# Refining a minibinder against a Triparma glutathione transferase

Target sequence: MNPRKEFEKLKATDVFYNRLCSAEANSFENVAFFVAGVLSATFMKVDPQLITEYCGFWIAMRLLHTVTFISAWGNVGVAIAAVRTASYVFAAAAASSLVLFAAQASS

Starting binder sequence: SKKEELIKEYLKKQFQNIKLFKILVKLVDVDDDDDDDDDLLEEVFEELFELMQDMIFTKLRIKIIANQ

Folding the sequences together gives this model.
């Protein structure tokens, strides 16, 4: 038994928990903003097919974030972290696009 | 363990995201229908409200577990 190895493992686990909490906080804010975007676009009569396509893209990026997040627990690589960050950004962009589409329709 | 509990809660959150997607698409479909059935739309908003509440509680539970 190697006490130094156990201590380093516990320390890495604590950093991981902090990253999870941070990602989780940001994730809910993105969900709320996404819902507002969908509702706004729906009420402003934006093309329903366009809204559905952005909803589909949003959920795909959220699932990709989940897969890469779980994969990072077993394999910590720069490529996996980059995909995780990119999926987060693209989901936020989809929500922002819906808000912009709603704003354009209202004018 | 703490890690396993967090993974379970995070996966639950992702299933909630999928359910949210289904409810929002349903809302878009109901609103697109020419016959705006107020009872059906109200049911969809109730489902949405209940899901949003569950998502808030899941977020709080993740935060509580992480701070133990």
């Amino acid at each position: 038994m190697n006490p130094r190895k156990e201590f380093e493992k516990l320390k890495a686990t604590d950093v991981f928990y902090n990253r999870l909490c941070s990602a989780e906080a940001n994730s809910f804010e993105n969900v709320a903003f996404f819902v507002a975007g969908v509702l706004s676009a729906t009420f402003m009569k934006v093309d329903p097919q366009l809204i559905t396509e952005y909803c589909g893209f949003w959920i795909a990026m959220r699932l990709l974030h989940t897969v890469t997040f779980i994969s990072a627990w077993g394999n910590v690589g720069v490529a996996i972290a980059a995909v995780r960050t990119a999926s987060y950004v693209f989901a936020a962009a989809a929500a922002s696009s819906l808000v912009l589409f709603a704003a354009q329709a209202s004018s | 363990s703490k890690k396993e509990e967090l993974i379970k809660e995070y996966l639950k959150k992702q299933f909630q995201n999928i359910k949210l997607f289904k409810i929002l698409v349903k809302l878009v479909d109901v609103d697109d229908d020419d016959d705006d059935d107020d009872d059906l739309l109200e049911e969809v908003f109730e489902e949405l409200f209940e899901l949003m509440q569950d998502m808030i509680f899941t977020k709080l539970r993740i935060k509580i577990i992480a701070n133990q």

The target is a glutathione transferase from Triparma, possibly one domain of it, and the binder is a 68-residue protein with two helices. Every structure and binding outcome here comes from computation, not experiment.

The site is a largely helical, hydrophobic surface. The binder's first helix runs from the target's Trp73 and Thr66, past Ile59 and Val38, to Thr42 and Pro48. Its second helix meets the target's Phe28, Val31 and Val35. Polar contacts form at the target's Glu24, Ser27 and Thr66.

Each design changes the incumbent, the best binder so far, and is compared with it. Changed residues always belong to the binder.

## Design 1: Leu11Asn, Lys13Glu and Leu24Glu

All three positions lie in the first helix. Leu11 grazes the target's Ile70, Lys13 forms a salt bridge with its Glu24 and a hydrogen bond with Ser27, and Leu24 rests against its Phe34 and Val38.

The variant loses predicted affinity and cannot be placed reliably, so the starting binder stays. Acids facing both a carboxylate and a hydrophobic patch are plausible causes.

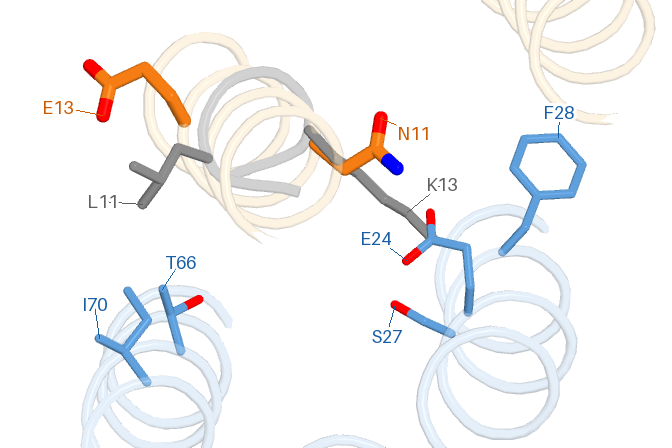
Lys13Glu and Leu11Asn are overlaid on the earlier pose near the target's Glu24, Ser27 and Ile70, with old side chains gray, new ones orange and target residues blue. The close-ups each come from a single predicted structure, whose polar contacts are dashed; the text goes by what most predictions agree on, which may be fewer bonds.

## Design 2: Phe21Tyr and Leu24Glu

Phe21, in the first helix, lies on the target's Cys55, Gly56 and Ile59, while Leu24 covers its Phe34 and Val38.

These changes are predicted to hurt binding and are discarded. No dependable pose emerges. Burying a glutamate among nonpolar groups may be costly, though this pair alone cannot separate the two effects.

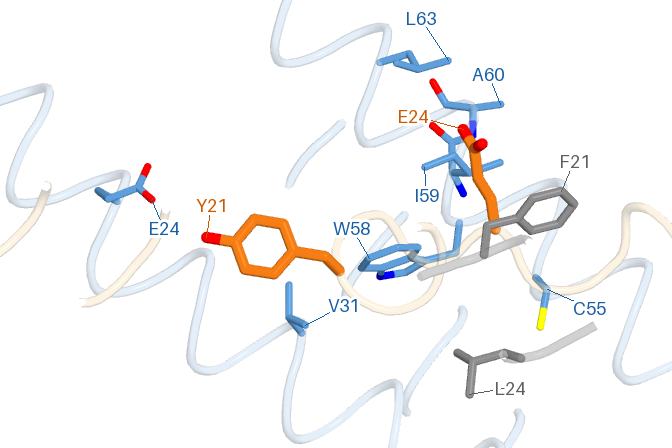
Phe21Tyr and Leu24Glu are overlaid on the earlier pose near the target's Cys55, Trp58 and Ile59.

## Design 3: Asp32Gln, Phe45Arg and Ile62Val

Asp32, in the first helix, touches the target's Pro48. In the second, Phe45 brushes the target's Leu39 and Ile62 meets its Glu24.

Under these changes, predicted affinity moves downward, and the incumbent stands. The pose is uncertain. Replacing an aromatic ring with a charge may disturb the interface or the binder's own core.

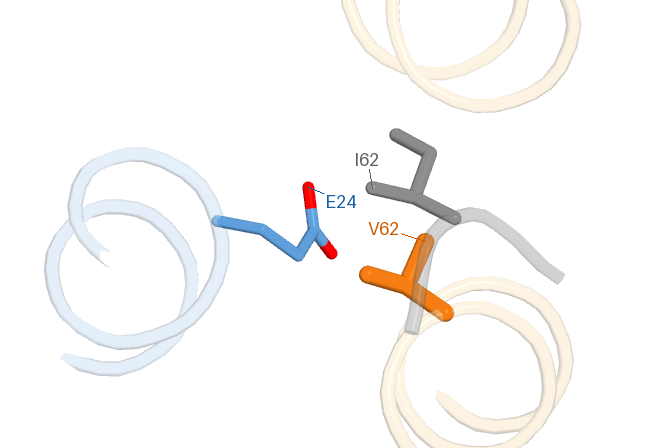
Ile62Val appears beside the target's Glu24.

## Design 4: Lys13Leu, Phe45Ala and Lys59Tyr

Lys13 bonds to the target's Glu24 and Ser27, Phe45 lightly contacts its Leu39, and Lys59, in the second helix, leans on its Phe28.

The result is a loss of predicted affinity, and nothing is kept. Without a trustworthy pose, the lost salt bridge, the deleted ring and the added tyrosine all remain possible causes.

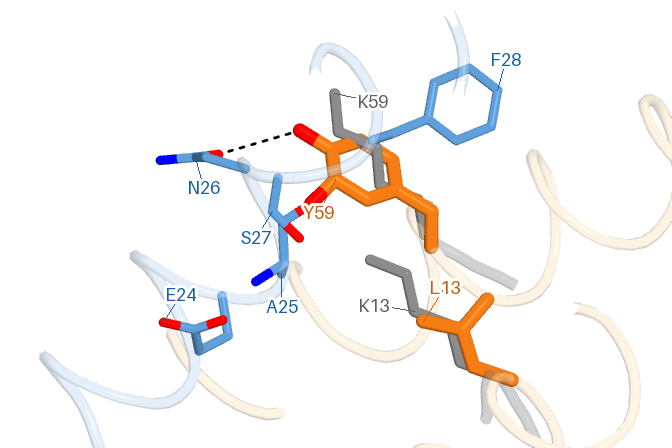
Lys59Tyr and Lys13Leu are shown with the target's Glu24, Ser27 and Phe28.

## Design 5: Phe21Tyr

This change adds a hydroxyl to the ring lying over the target's Cys55, Gly56 and Ile59.

It is predicted to help binding greatly, and the variant becomes the incumbent. Tyr21 touches the same residues, so the contacts do not explain the gain. The result does point to Leu24Glu as the liability in design 2.

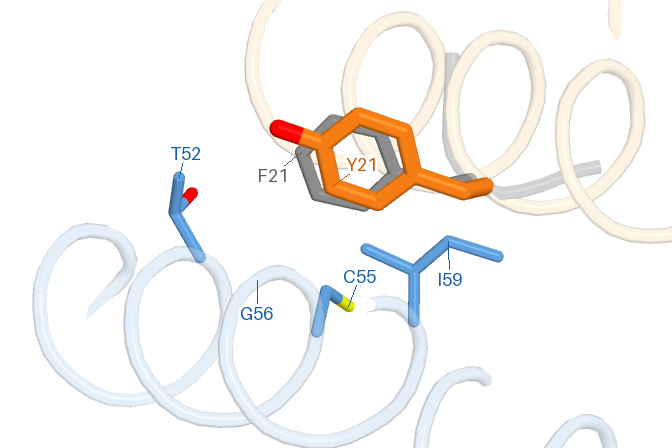
Phe21Tyr is shown against the target's Cys55, Gly56 and Ile59.

## Design 6: Gln14Ser, Asn17Phe and Ile18Val

In the first helix, Gln14 hydrogen-bonds to the target's Thr66. Asn17 skims its Val31, Trp58, Ile59 and Arg62, and Ile18 contacts its Ile59 and Leu63.

Predicted affinity moves sharply downward, and the changes are dropped. No reliable pose results. Shortening positions 14 and 18 may give up useful contact, but the phenylalanine's part is unknown.

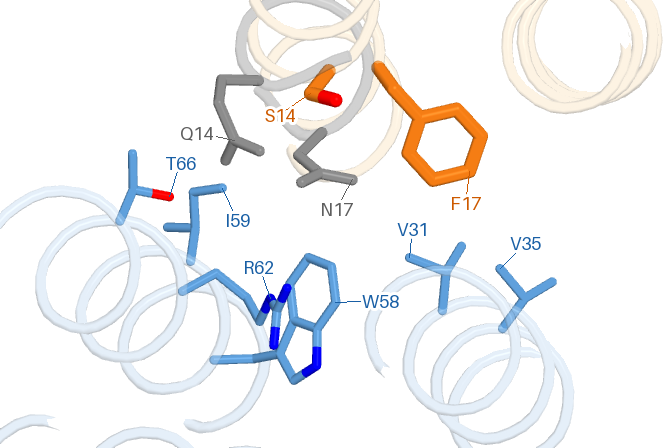
Asn17Phe and Gln14Ser are overlaid on the earlier pose near the target's Trp58, Arg62 and Thr66.

## Design 7: Tyr10Phe, Leu24Tyr and Asp31Tyr

Along the first helix, Tyr10 contacts the target's Leu20, Thr66 and Phe69, and Leu24 its Phe34 and Val38. Asp31 touches the target's Thr42 and pairs with its Lys45.

The variant suffers a large loss of predicted affinity and is set aside. Its placement is unresolved. One possibility is that tyrosine is too bulky for the space Leu24 fills.

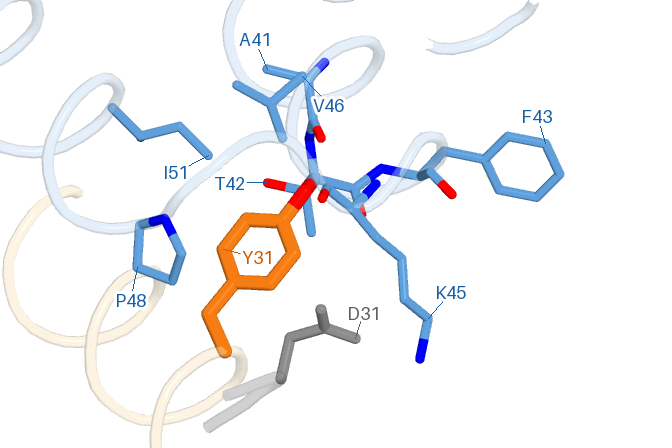
Asp31Tyr is shown near the target's Thr42, Phe43 and Lys45.

## Design 8: Lys3Arg, Leu20Gln and Tyr21Arg

In the incumbent, Lys3 lies against the target's Phe16 at the start of the first helix. Leu20 meets the target's Val35, and Tyr21 covers its Cys55, Gly56 and Ile59.

These changes are predicted to hurt binding badly and are rejected. The model finds no convincing pose, perhaps because polar groups now face a surface that offers them few partners.

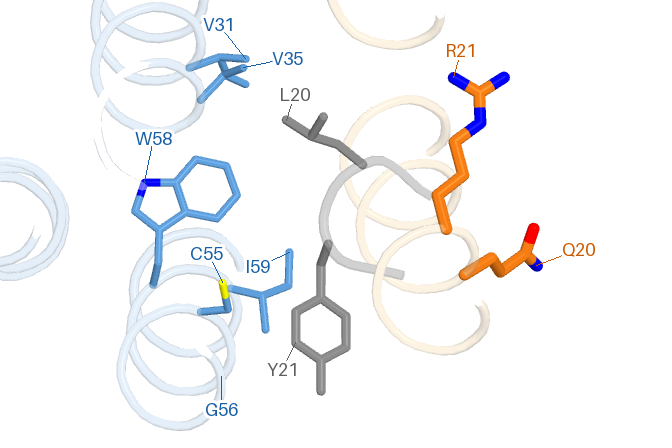
Tyr21Arg and Leu20Gln are overlaid on the earlier pose near the target's Val35, Cys55 and Ile59.

## Design 9: Lys3Arg and Leu6Phe

Lys3 touches the target's Phe16, and Leu6, one turn along, touches the target's Tyr17 and Leu20.

Under this pair, predicted affinity falls steeply, so the incumbent remains. The pose is again unreliable. Larger side chains may crowd this end of the helix, but neither change is tested alone.

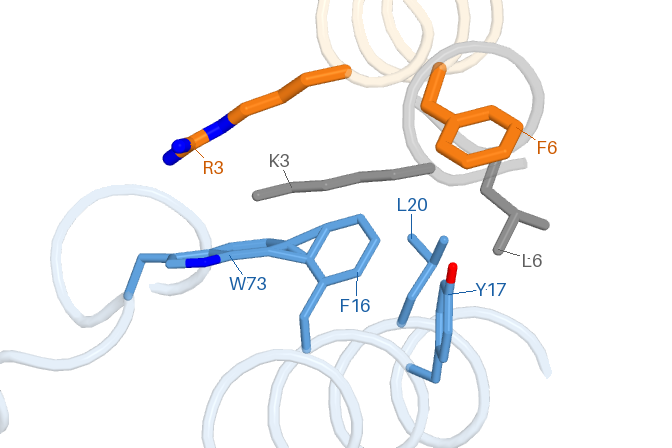
Leu6Phe and Lys3Arg are overlaid on the earlier pose near the target's Phe16, Tyr17, Leu20 and Trp73.

## Design 10: Lys13Leu and Lys59Tyr

Lys13 holds its salt bridge to the target's Glu24 and its hydrogen bond to Ser27. Lys59 contacts the target's Glu24 and Phe28.

The variant gains predicted affinity and becomes the incumbent. Leu13 makes no lasting target contact, and the binder's Tyr10 leaves the target's Thr66, but Tyr59 spreads across the target's Ala25, Asn26, Ser27 and Phe28. That broader contact may outweigh the salt bridge, although the credit belongs to the pair. Suspicion in design 4 now falls on Phe45Ala, with the caveat that it lacked Tyr21.

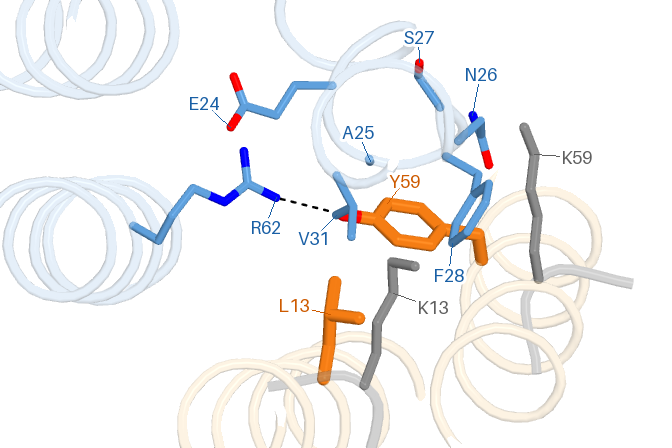
Lys59Tyr and Lys13Leu are shown with the target's stretch from Glu24 to Phe28.

## Design 11: Leu27Tyr

Leu27, late in the first helix, sits against the target's Leu39 and Thr42.

The change is predicted to hurt binding and is not kept. Tyr27 reaches the same partners. Elsewhere, the binder's Tyr59 gains the target's Glu24, while its Val25 loses the target's Thr52. The ring may shift the helix slightly without improving the local fit.

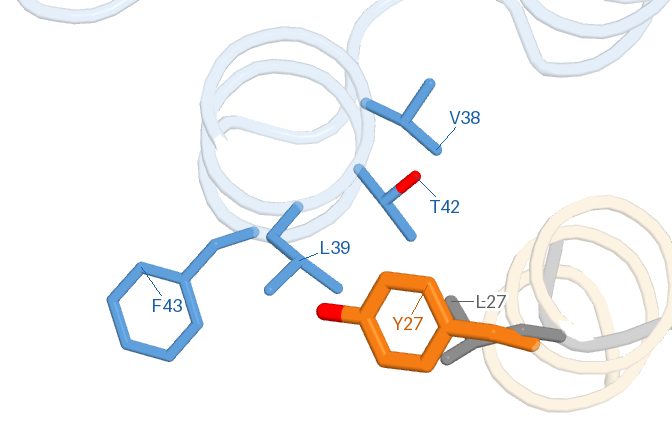
Leu27Tyr is shown beside the target's Leu39, Thr42 and Phe43.

## Design 12: Leu24Ile and Asp31Gln

Leu24 rests on the target's Phe34 and Val38, while Asp31 contacts its Thr42 and forms a salt bridge with its Lys45.

Predicted affinity moves far downward, and both changes are dropped. The binder has no well-defined placement. Isoleucine branches closer to the backbone and may fit poorly, but the lost charge pair could also matter.

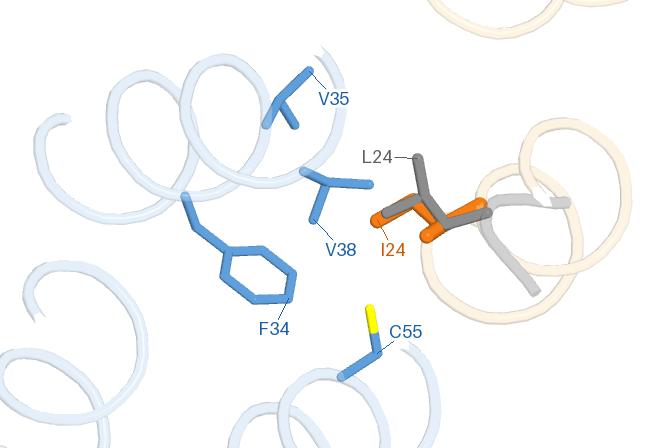
Leu24Ile is shown among the target's Phe34, Val35, Val38 and Cys55.

## Design 13: Leu27Phe

A ring without a hydroxyl replaces the leucine that contacts the target's Leu39 and Thr42.

The outcome is a loss of predicted affinity, so Leu27 stays. Phe27 keeps both partners. Since tyrosine also loses here, ring size or shape is a likelier cause than polarity.

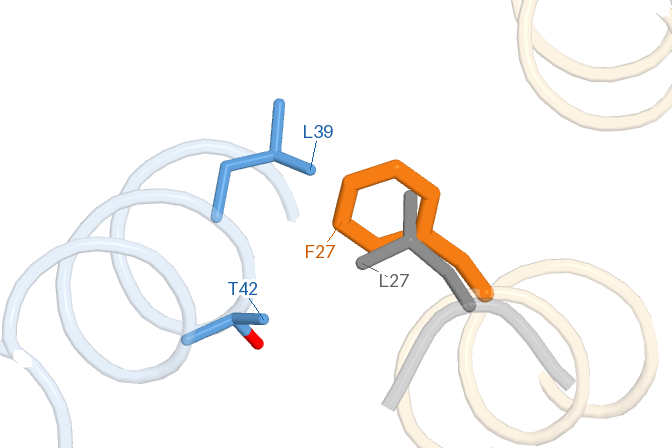
Leu27Phe is shown against the target's Leu39 and Thr42.

## Design 14: Gln14Met, Asn17Tyr and Asp31Val

Gln14 contacts the target's Leu63 and hydrogen-bonds to its Thr66. Asn17 touches the target's Trp58, and Asp31 meets its Thr42 and Lys45.

These changes are predicted to help binding, and all are carried forward. Met14 lies along the target's Leu63, Thr66 and Val67. Tyr17 nestles among its Val31, Trp58, Ile59, Arg62 and Leu63, hydrogen-bonding to Arg62. Val31 of the binder contacts the target's Thr42 and Phe43, with a backbone hydrogen bond to Lys45.

The binder's Tyr10 also gains the target's Thr66 and Ile70, while some contacts of the binder's Ile18, Leu20 and Val25 lapse. Fuller hydrophobic coverage probably repays the lost polar interactions, but no single change can be credited.

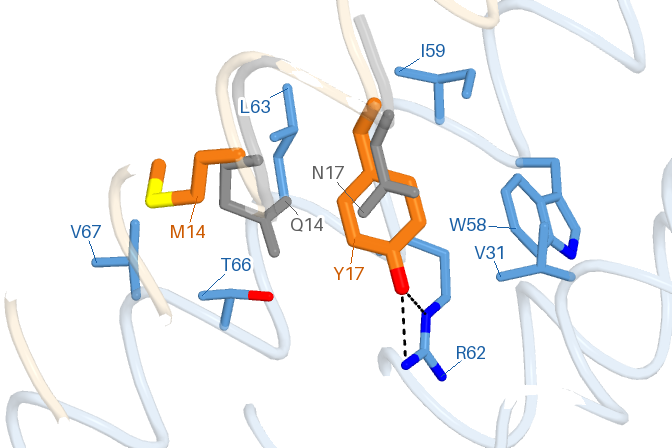
Asn17Tyr and Gln14Met are shown with the target's Trp58, Arg62, Leu63, Thr66 and Val67.

## Design 15: Lys63Tyr

Lys63, late in the second helix, only grazes the target's Ser22 and Asn26.

Under Lys63Tyr, predicted affinity hardly moves, and the incumbent stays. The tyrosine finds no steady partner, which suggests that this position lies at the fringe of the site.

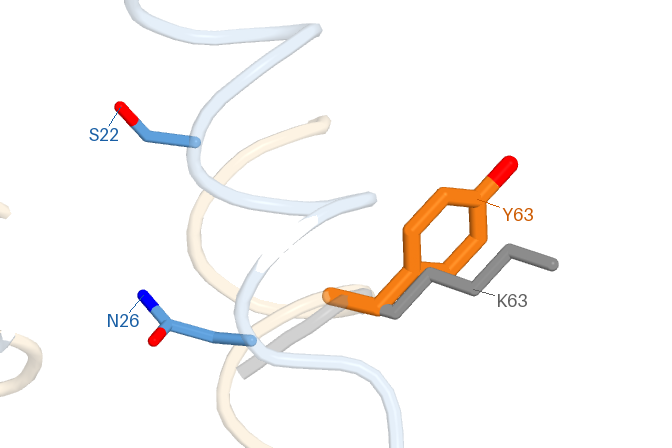
Lys63Tyr is shown near the target's Ser22 and Asn26.

## Design 16: Ile7Gly, Tyr17Arg and Tyr21Ala

Ile7, in the first helix, brushes the target's Ile70 and Trp73. Tyr17 fills the space around the target's Trp58 and Arg62, and Tyr21 covers its Cys55, Gly56 and Ile59.

The variant shows a large loss of predicted affinity and is discarded. Gly7 makes no steady contact, and Ala21 retains only the target's Ile59. Arg17 hydrogen-bonds to the target's Ser27 but sits near its like-charged Arg62. Lost aromatic contact, repulsion and glycine's weak helix preference may all contribute.

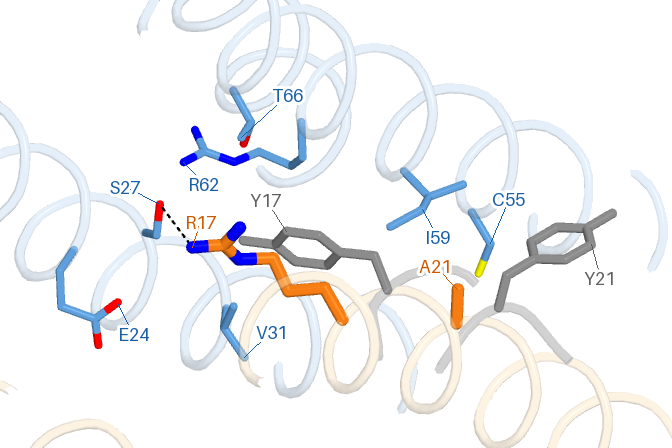
Tyr17Arg and Tyr21Ala are shown with the target's Ser27, Cys55, Ile59 and Arg62.

## Design 17: Glu46Asp and Ile56Lys

In the second helix, Glu46 has no regular target partner, and Ile56 touches the target's Phe28.

The pair is predicted to be about neutral for binding and is not adopted. Asp46 stays clear of the target, and Lys56 still meets Phe28, plausibly through its hydrocarbon stem. The binder's Leu48 and Met52 pick up the target's Val35 and Ala32, respectively, without evident benefit.

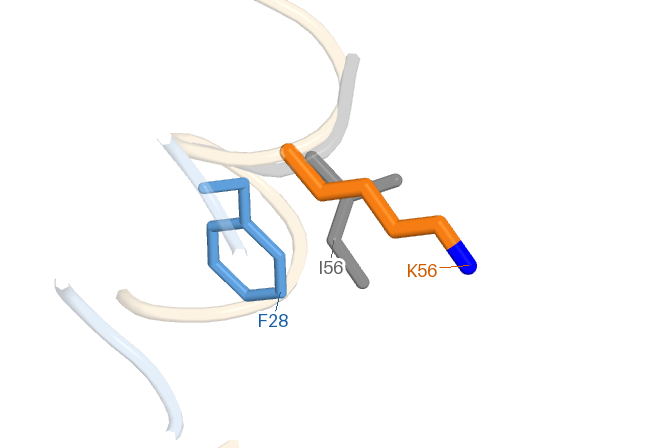
Ile56Lys is shown beside the target's Phe28.

## Design 18: Asp32Asn and Ile56Lys

Asp32 lies against the target's Pro48, and Ile56 against its Phe28.

Predicted affinity stays roughly level, leaving the incumbent in place. Both new residues keep those partners, suggesting that the charge at position 32 matters little.

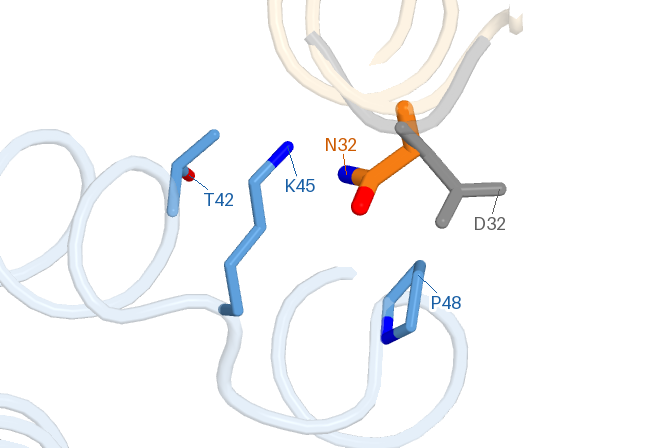
Asp32Asn is shown near the target's Thr42, Lys45 and Pro48.

## Design 19: Lys3Leu and Lys63Gln

Lys3 now rests on the target's Trp73, while Lys63 skims its Ser22 and Asn26.

The result is a large loss of predicted affinity, with no credible pose, and neither change is kept. Position 63 tolerates tyrosine, so Lys3Leu is the stronger suspect, though it is not isolated.

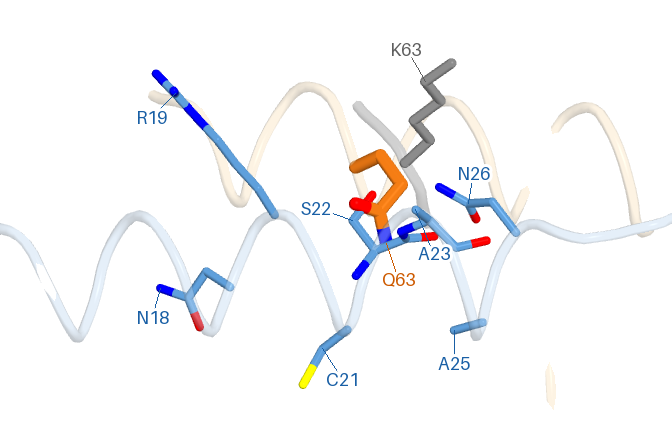
Lys63Gln is overlaid on the earlier pose near the target's Ser22 and Asn26.

## The resulting binder

Design 14 is the best overall. It carries Lys13Leu, Gln14Met, Asn17Tyr, Phe21Tyr, Asp31Val and Lys59Tyr, has a confidently modelled interface, and is predicted to bind far better than the starting binder.

Final sequence: SKKEELIKEYLKLMFQYIKLYKILVKLVDVVDDDDDDDDLLEEVFEELFELMQDMIFTYLRIKIIANQ

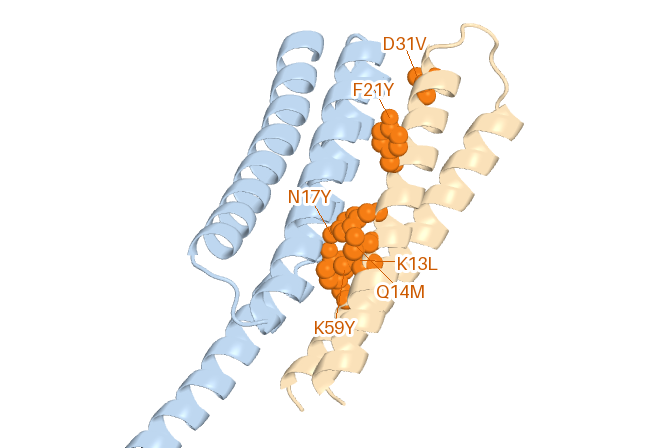
The final complex shows the target in pale blue and the binder in pale orange, with side chains that differ from the start as orange spheres.

## What this target wants

The predictions favor a continuous hydrophobic stripe along the binder's first helix. Tyr21 covers the target's Cys55, Gly56 and Ile59, and is the only change to give a large predicted gain by itself. Tyr17 combines ring contact with a hydrogen bond to the target's Arg62, while Tyr10 and Met14 cover the region around the target's Thr66.

Aliphatic side chains suit the rest of the stripe: leucines at binder positions 20, 24 and 27 over the target's Phe34, Val35, Val38, Leu39 and Thr42, and valine at 31. On the second helix, Met52, Met55 and Tyr59 gather around the target's Phe28, and Phe45 meets its Leu39 and Phe43. Binder positions 32, 46, 56 and 63 appear more tolerant.

The predictions argue against aromatic rings at binder position 27 and an acid at 24. More tentatively, they disfavor arginine at 17 or 21 and any replacement of Lys3, Leu24 or Phe45, since these changes only appear in combination. The starting salt bridges to the target's Glu24 and Lys45 seem dispensable when broader nonpolar contact accompanies their loss.